# Shaping a minibinder against a Leptonema polymerase beta domain

The target, the DNA polymerase beta domain region of a *Leptonema illini* protein: MGLELTAELANICAKWQISQLSVFGSFARGQARADSDIDLLVVFAPSAQIGLLDHVRMQRDFESYFGRPVDIITQSALDRMSNSARKEDIVKHLKIIYAA

The starting binder, 82 residues long: PNDLMHAFPTPREQRLLRRVADKAIDAIDFLAERGNLRLARRIARGVDRGFEEIVEAGPSEEGLRDFEREVDEIAREVYRNN

In silico complex, binder last:
């Protein structure tokens, strides 16, 4: 499975007002197994208003696209993360795949 | 709001949250597909408010299971009446 930008992936990002989409975790480190979830970091446009049901709908769109479960964190969640070692690991291995 | 997913940090809580949200989404989409957009929007707002109330009350697995029962009842009515 490729992590390259496609028109379909860009359309999902535009639908959800995502200004930047990045992969982290095992996929970003090249250590993903066949059953690994995809870890995504999303940055929203300033005007975006994303509720919990919207978050789950967005998650379902990416799961359909990638063909496997995804875990999504937001930039605001990353900024508020108290576990500094995990935060540093995410930032260190972040791979941007979409930018508006 | 945007940080509700963080209030439920355990994998079991995340699975419960996703399950409840999926049930609500399926019922809302069922209504929207049949043109009942006003009811679909009302239920969506109510479900979002319900999740907010769980977080405000102190997020817990018990709270999610209680809310799941409410969402199941809403879904049953949606499917029965449409």
């Amino acid at each position: 499975m490729g992590l390259e930008l496609t028109a379909e992936l860009a359309n999902i990002c535009a639908k959800w007002q995502i200004s930047q989409l990045s992969v982290f975790g095992s996929f970003a480190r090249g250590q993903a197994r066949a059953d690994s979830d995809i870890d995504l970091l999303v940055v929203f446009a300033p005007s975006a208003q994303i509720g919990l049901l919207d978050h789950v709908r967005m998650q379902r769109d990416f799961e359909s696209y990638f063909g496997r479960p995804v875990d999504i964190i937001t930039q605001s969640a990353l900024d508020r993360m108290s576990n500094s070692a995990r935060k540093e690991d995410i930032v260190k291995h972040l791979k941007i795949i979409y930018a508006a | 709001p945007n940080d509700l997913m963080h209030a439920f940090p355990t994998p079991r809580e995340q699975r419960l949250l996703r399950r409840v949200a999926d049930k609500a989404i399926d019922a809302i989409d069922f209504l929207a597909e049949r043109g009942n957009l006003r009811l679909a929007r009302r239920i969506a707002r109510g479900v979002d408010r319900g999740f907010e109330e769980i977080v405000e009350a102190g997020p817990s697995e018990e709270g999610l299971r209680d809310f799941e029962r409410e969402v199941d009842e809403i879904a049953r009515e949606v499917y029965r009446n449409n």

The site includes a target helix carrying Leu52, Leu53, His55, Val56, Arg57, Arg60 and Glu63, and a neighboring stretch from Ile73 to Met81. The binder faces it with an N-terminal loop and two helices. All structures and binding effects here are computed predictions, not measurements.

Each design applies one or more swaps to the running best, at first the starting binder. Swapped residues are the binder's, and their contact partners are the target's.

## The two binder helices

Arg18, in helix 1, forms a salt bridge with the target's Glu63 while lying near the like-charged Arg60. Ala44, in helix 2, grazes Leu53. What would you expect Arg18→Gln + Ala44→Phe to do to binding, if anything?

It probably weakens it greatly. The model finds no reliable placement for the binder, so there are no new contacts to read, and this design cannot separate the two swaps.

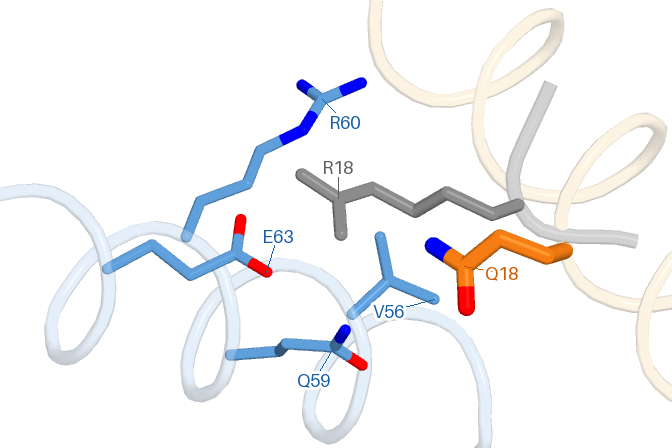
Arg18→Gln near the target's Val56, Gln59, Arg60 and Glu63, with the old side chain gray, the new one orange and target residues blue. In every panel, a dashed line is a polar contact in that particular model; only those that persist from model to model count as bonds in the text.

Does Arg18→Ile, which puts a hydrocarbon in place of Glu63's partner, reduce the binder's hold?

Yes, the predicted hold falls sharply. Ile18 only brushes the target's Val56 and Gln59. The salt bridge is probably worth more than any relief from repulsion by Arg60.

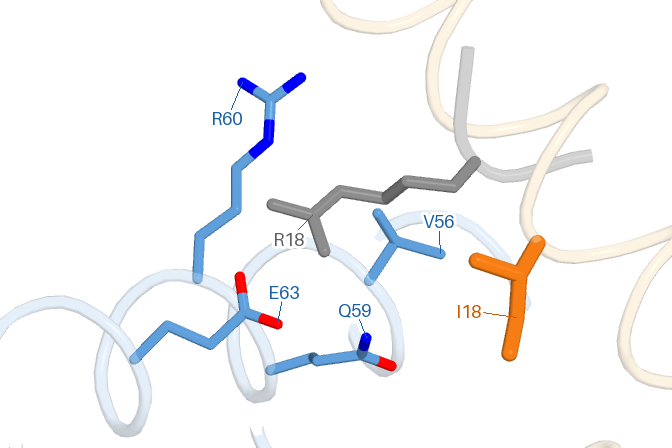
Arg18→Ile beside the target's Val56, Gln59, Arg60 and Glu63.

Arg45, in helix 2, has no lasting contact with the target. What consequence does Arg45→Ala have?

Essentially none is predicted. Alanine makes no steady contact either, so this side chain seems to contribute little.

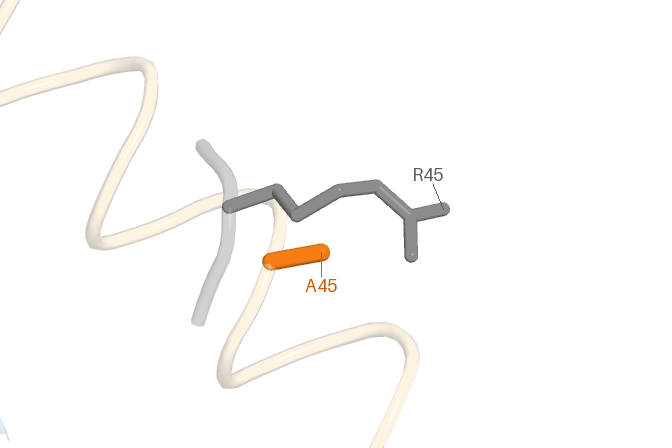
Arg45→Ala, with no target residue close enough to draw.

Asp48, in helix 2, packs against the target's Leu53 and hydrogen-bonds to its backbone. Is Asp48→Leu expected to enhance or reduce affinity?

It is expected to reduce it greatly, and the binder's position becomes uncertain. Leucine might seem a natural neighbor for Leu53, but its side chain cannot hydrogen-bond, which plausibly explains the loss.

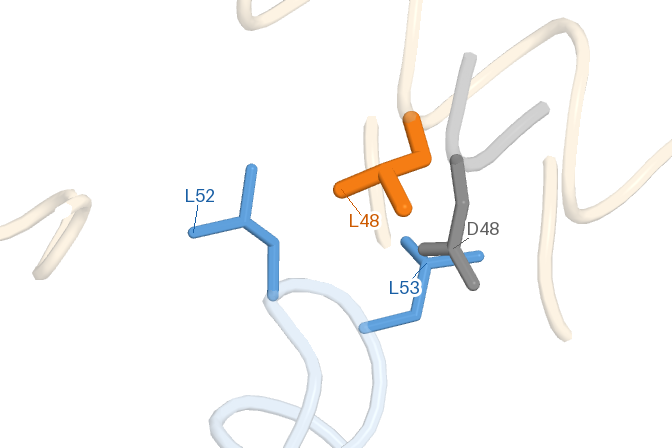
Asp48→Leu near the target's Leu52 and Leu53.

With Arg18→Gln alone, at the residue that pairs with Glu63, does the binder become less sticky?

Yes, far less in the prediction. Gln18 makes only glancing contact with the target's Val56 and Gln59, so this swap is costly even without Ala44→Phe. Polar and nonpolar replacements both lose the salt bridge, suggesting that position 18 needs its charge and reach.

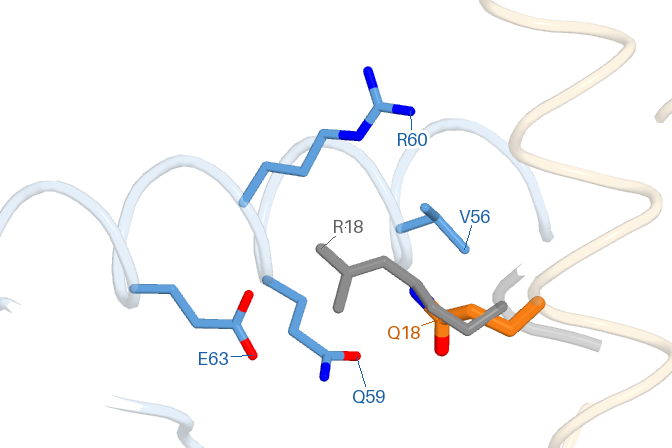
Arg18→Gln alongside the target's Val56, Gln59, Arg60 and Glu63.

Leu17, in helix 1, rests against the target's Leu52. How does Leu17→Phe stack up against the running best?

It comes out ahead in predicted binding and becomes the running best. The larger ring reaches both Leu52 and Val56, probably covering this hydrophobic patch more fully. Other binder residues adjust: Met5 leaves Leu52 and His55 for Ile73, Leu4 picks up His55, and Phe51 moves from Leu52 to Leu53.

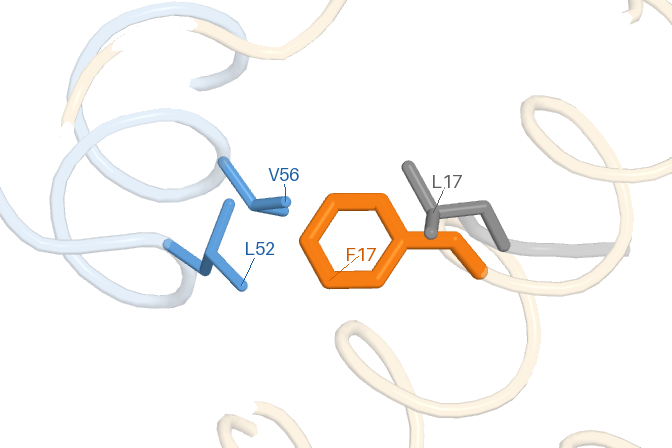
Leu17→Phe with the target's Leu52 and Val56.

## The N-terminal loop and the helix contacts

Asp3, in the loop, touches the target's Ala77 and forms a salt bridge with Arg80. Val47, in helix 2, packs against Leu53. What would you expect from Asp3→Asn + Val47→Glu?

Probably much weaker binding. Asn3 keeps Ala77 but loses the salt bridge, Glu47 sets a charge against the nonpolar Leu53, and the binder's Met5 leaves Ile73. Either swap could be responsible.

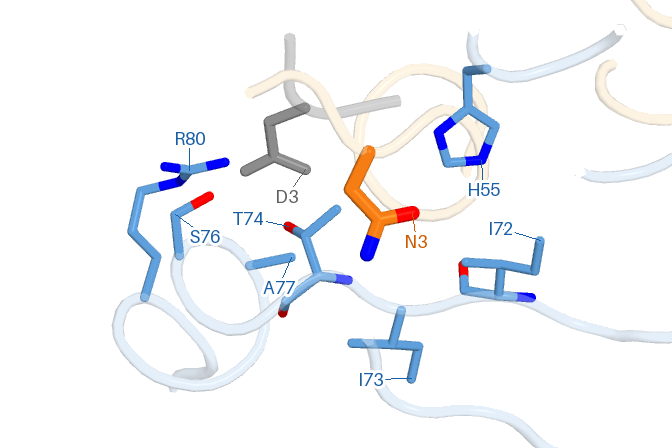
Asp3→Asn among the target's His55, Ile73, Thr74, Ser76, Ala77 and Arg80.

Pro1 grazes the target's Ile50, and Asp22, in helix 1, forms a salt bridge with Arg60. Does Pro1→Arg + Asp22→Glu loosen the hold?

Yes, the modelled hold is reduced. Arg1 still only skims Ile50, while Glu22 lies against Arg60 without a salt bridge, and the binder's Ile25 loses Arg60. The longer acid may be poorly placed, though Arg1 could share the cost.

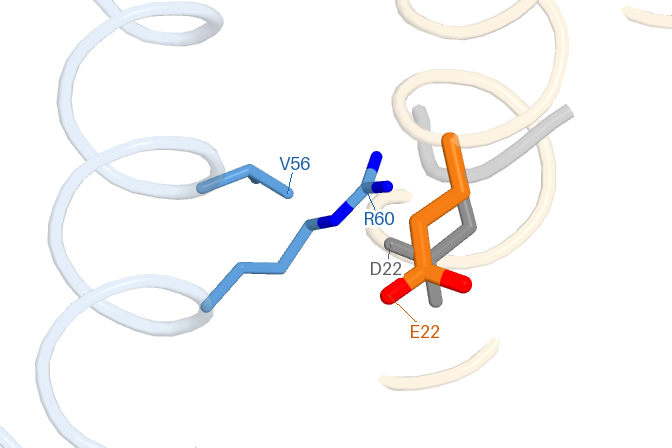
Asp22→Glu near the target's Val56 and Arg60.

Phe17 covers the target's Leu52 and Val56, and Asp22 pairs with Arg60. What consequence does Phe17→Met + Asp22→Gln have?

Predicted binding becomes far weaker, and no dependable pose emerges. A ring and a negative charge disappear together, so their separate costs are unknown.

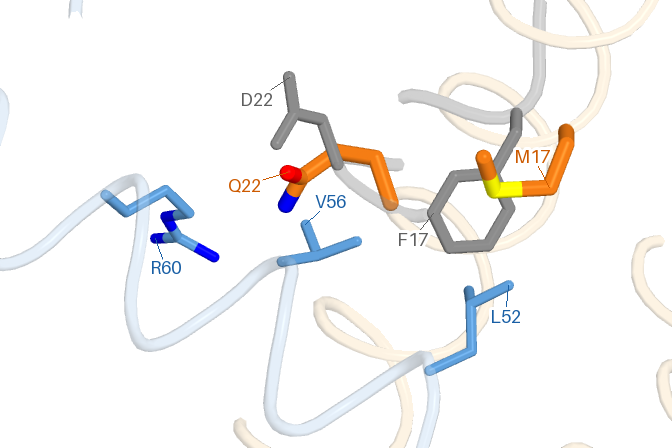
Phe17→Met + Asp22→Gln with the target's Leu52, Val56 and Arg60.

Is Asp3→Phe, at the loop residue touching the target's Ala77 and Arg80, expected to enhance or reduce affinity?

It is expected to reduce it. The pose shifts, and Phe3 settles against Leu52 and His55 with a backbone hydrogen bond to Ile72. These gains apparently do not repay the lost Arg80 salt bridge and the binder's Met5 leaving Ile73.

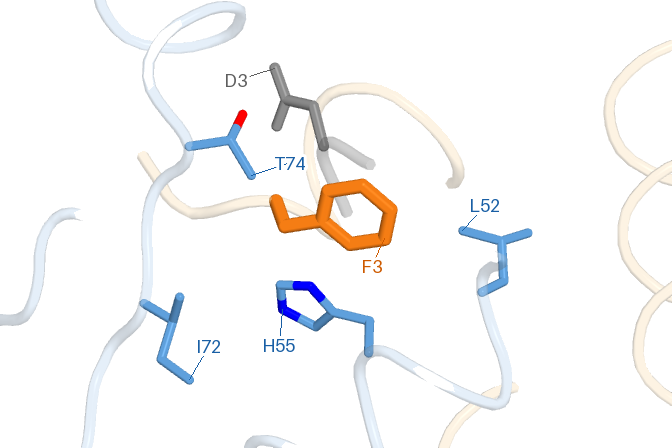
Asp3→Phe near the target's Leu52, His55, Ile72 and Thr74, with the old binder laid onto the new pose.

## The chain's tip, the loop and helix 1

Pro1 and Asn2 each make only light contact with the target's Ile50. With Pro1→Ser + Asn2→Ser, does the binder become less sticky?

No, it is predicted to be stickier, and this pair joins Phe17 in the running best. Ser1 merely brushes the target, but Ser2 packs against Ile50 and His55 and hydrogen-bonds to both through its backbone. The binder's Asp3 adds hydrogen bonds to Thr74 and Ser76 and packs against Arg80. Small residues may let the loop lie closer, although neither swap is tested alone.

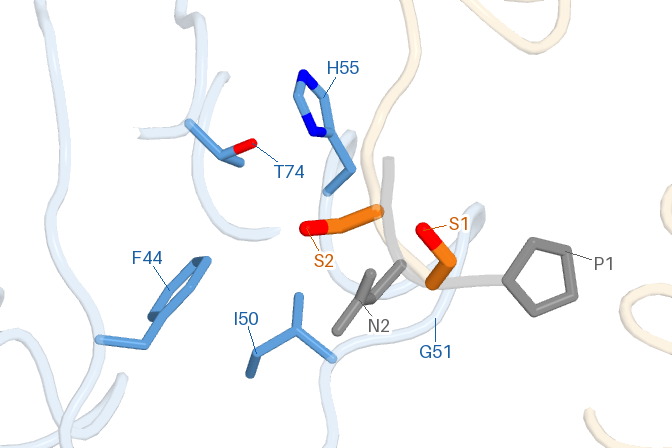
Pro1→Ser + Asn2→Ser near the target's Phe44, Ile50, Gly51, His55 and Thr74.

Met5 now nestles against the target's Ile73, Ala77 and Met81. How does Met5→Val compare with the running best?

It falls behind in the prediction. Val5 holds no steady contact, and the binder's Ser2 and Asp3 lose some of theirs. Valine is hydrophobic but probably too short to anchor the loop here.

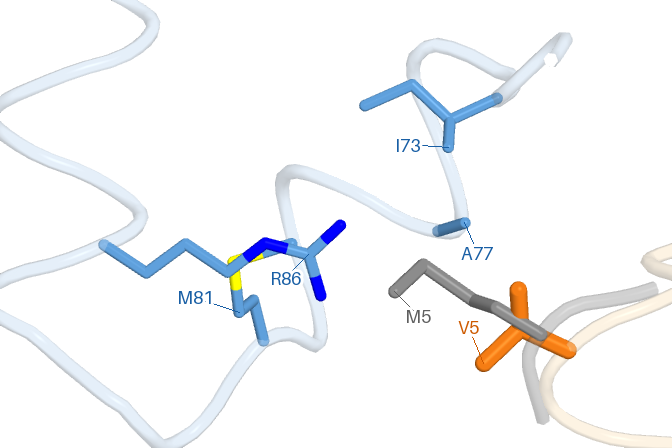
Met5→Val with the target's Ile73, Ala77, Met81 and Arg86.

Leu4 leans on the target's His55, and Asp22 forms its salt bridge with Arg60. What would you expect Leu4→Val + Asp22→Tyr to do?

Probably weaken binding a great deal. Val4 scarcely reaches His55, and Tyr22 packs against Val56 and Arg60 but cannot form the salt bridge. The binder's Ser2 and Asp3 each lose a hydrogen bond. New contacts from its Phe8 and Asp48 seem not to compensate, and neither swap can be singled out.

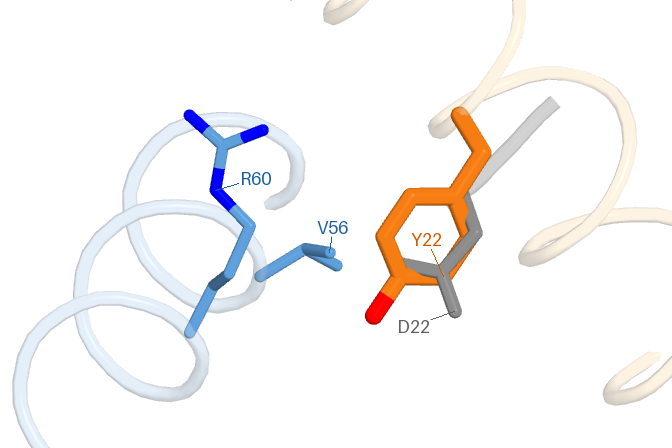
Asp22→Tyr beside the target's Val56 and Arg60.

His6 packs against the target's Ala77 and Arg80 and hydrogen-bonds to the Ala77 backbone. Does His6→Asn reduce the hold?

Yes, the computed hold weakens. Asn6 hydrogen-bonds to Arg80 but gives up the packing and the bond to Ala77, while the binder's Ser2 and Asp3 lose hydrogen bonds. The ring probably helps seat the whole loop.

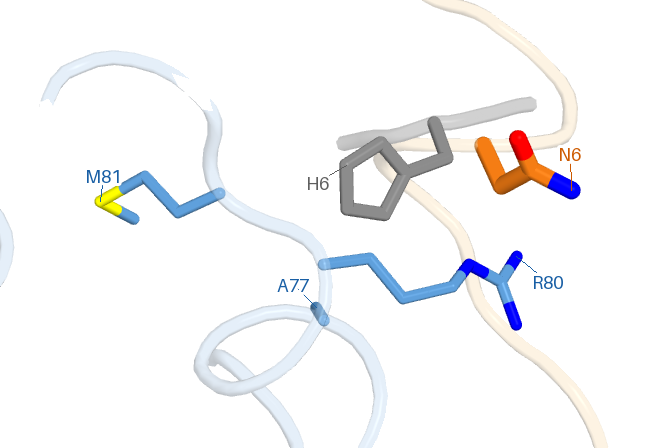
His6→Asn near the target's Ala77, Arg80 and Met81.

Phe17 spans the target's Leu52 and Val56. What consequence does Phe17→Leu have now that the chain begins with serines?

Binding is predicted to weaken. Leu17 reaches only Leu52, and the binder's Met5 returns to Leu52 and His55. This mirrors the earlier swap and supports the value of a ring covering both residues.

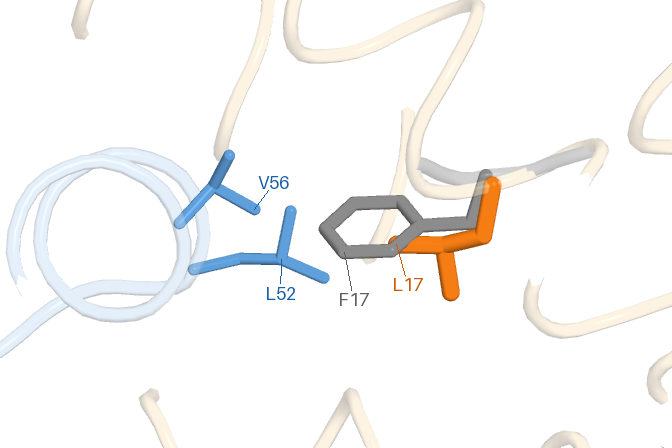
Phe17→Leu with the target's Leu52 and Val56.

## Helix 2, the loop and the middle of helix 1

Arg38, in helix 2, makes no steady target contact. Is Arg38→Asp expected to enhance or reduce affinity?

Neither, to any clear degree. Asp38 also stays out of contact, probably too far away for the reversed charge to matter.

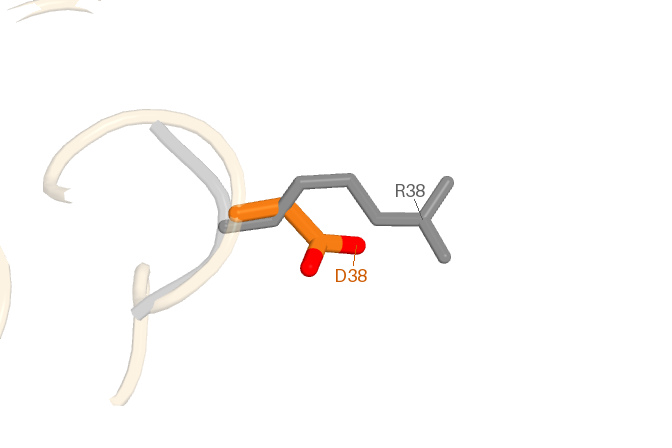
Arg38→Asp, with no target residue near enough to show.

Met5 contacts the target's Ile73, Ala77 and Met81, while Asp48 binds the Leu53 backbone. With Met5→Val + Asp48→Asn, is the binder less sticky?

Yes, by prediction. Val5 barely reaches Ile73, and the binder's Ser2 and Asp3 lose hydrogen bonds. Asn48 keeps both the bond and the packing with Leu53. Since Met5→Val alone also loses ground, it may account for the decline.

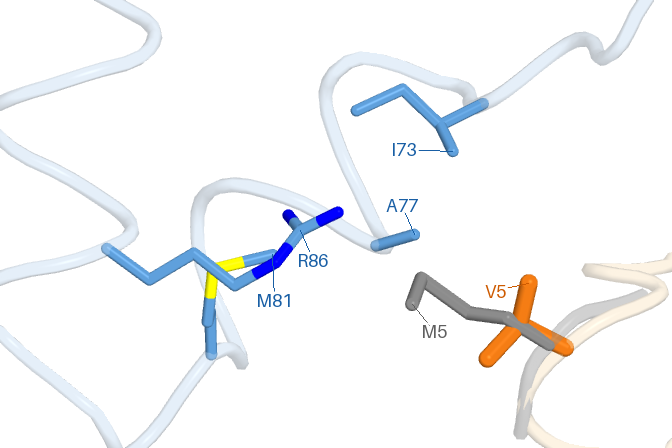
Met5→Val beside the target's Ile73, Ala77, Met81 and Arg86.

Asp29, in helix 1, forms a salt bridge with the target's Arg57. How does Asp29→Glu stack up against the running best?

It is far behind in modelled binding. Glu29 pairs with Arg60 instead, which the binder's Asp22 and Asp26 already engage in the running best, and the loop's Asp3 and Met5 lose contacts. The extra length seems to redirect the charge away from a useful partner.

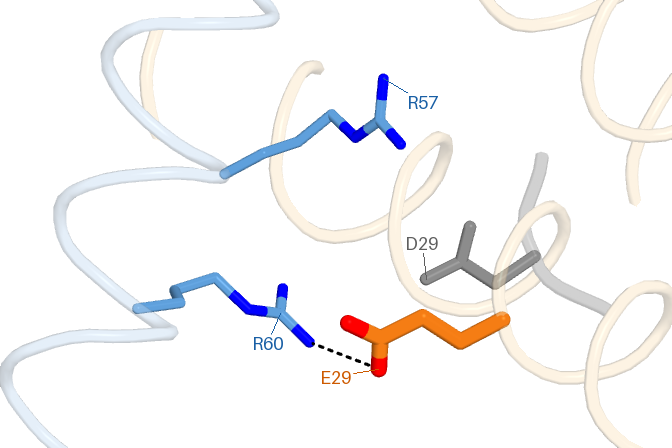
Asp29→Glu with the target's Arg57 and Arg60.

His6 sits against the target's Ala77 and Arg80, and Ile28, in helix 1, grazes Leu53 and Arg57. What would you expect from His6→Asn + Ile28→Val?

Probably a large loss of binding. Asn6 hardly touches Arg80, Val28 skims only Arg57, and the binder's Asp3 and Met5 lose contacts. The drop exceeds that for His6→Asn alone, so Val28 may add to it, though its slight contacts do not explain why.

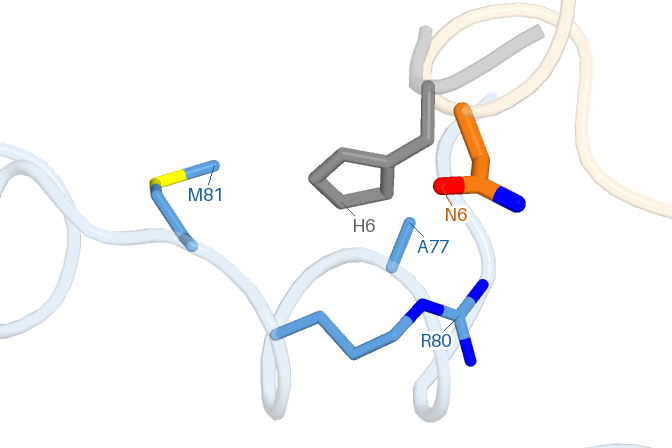
His6→Asn alongside the target's Ala77, Arg80 and Met81.

## The whole interface

The best design overall carries Pro1→Ser + Asn2→Ser + Leu17→Phe. It is predicted to bind far better than the starting binder, and its interface is modelled with confidence.

Its sequence: SSDLMHAFPTPREQRLFRRVADKAIDAIDFLAERGNLRLARRIARGVDRGFEEIVEAGPSEEGLRDFEREVDEIAREVYRNN

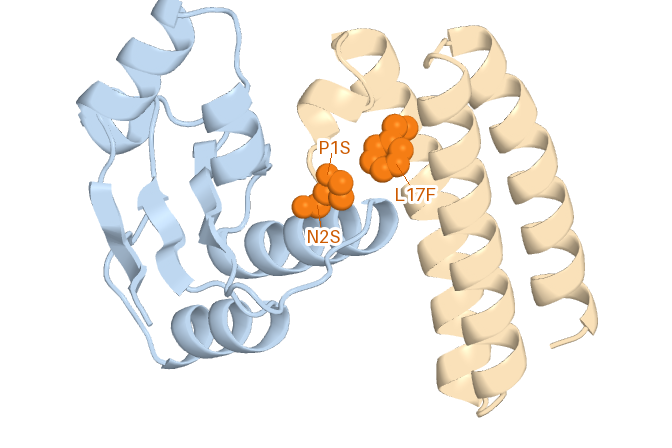
The final complex, with the target pale blue, the binder pale orange and the side chains that differ from the start as orange spheres.

The predictions favor hydrophobic cover for the target's Leu52, Leu53 and Val56, supplied by the binder's Phe17 ring with Ala21, Ile25 and Val47. Position 48 appears to need a side chain that can hydrogen-bond to the Leu53 backbone.

Around that patch, they favor well-placed charges: the binder's Arg18 for Glu63, Asp22 and Asp26 for Arg60, and Asp29 for Arg57. In the loop, they favor the serine pair near the target's Ile50, Asp3 for Thr74, Ser76 and Arg80, a long nonpolar Met5 for Ile73, Ala77 and Met81, and the His6 ring against Ala77 and Arg80.

The predictions argue against neutralizing these salt bridges, lengthening Asp29, putting leucine at position 48 or shrinking the side chains at 5, 6 and 17. Swaps at binder positions 38 and 45, away from the target, make little predicted difference.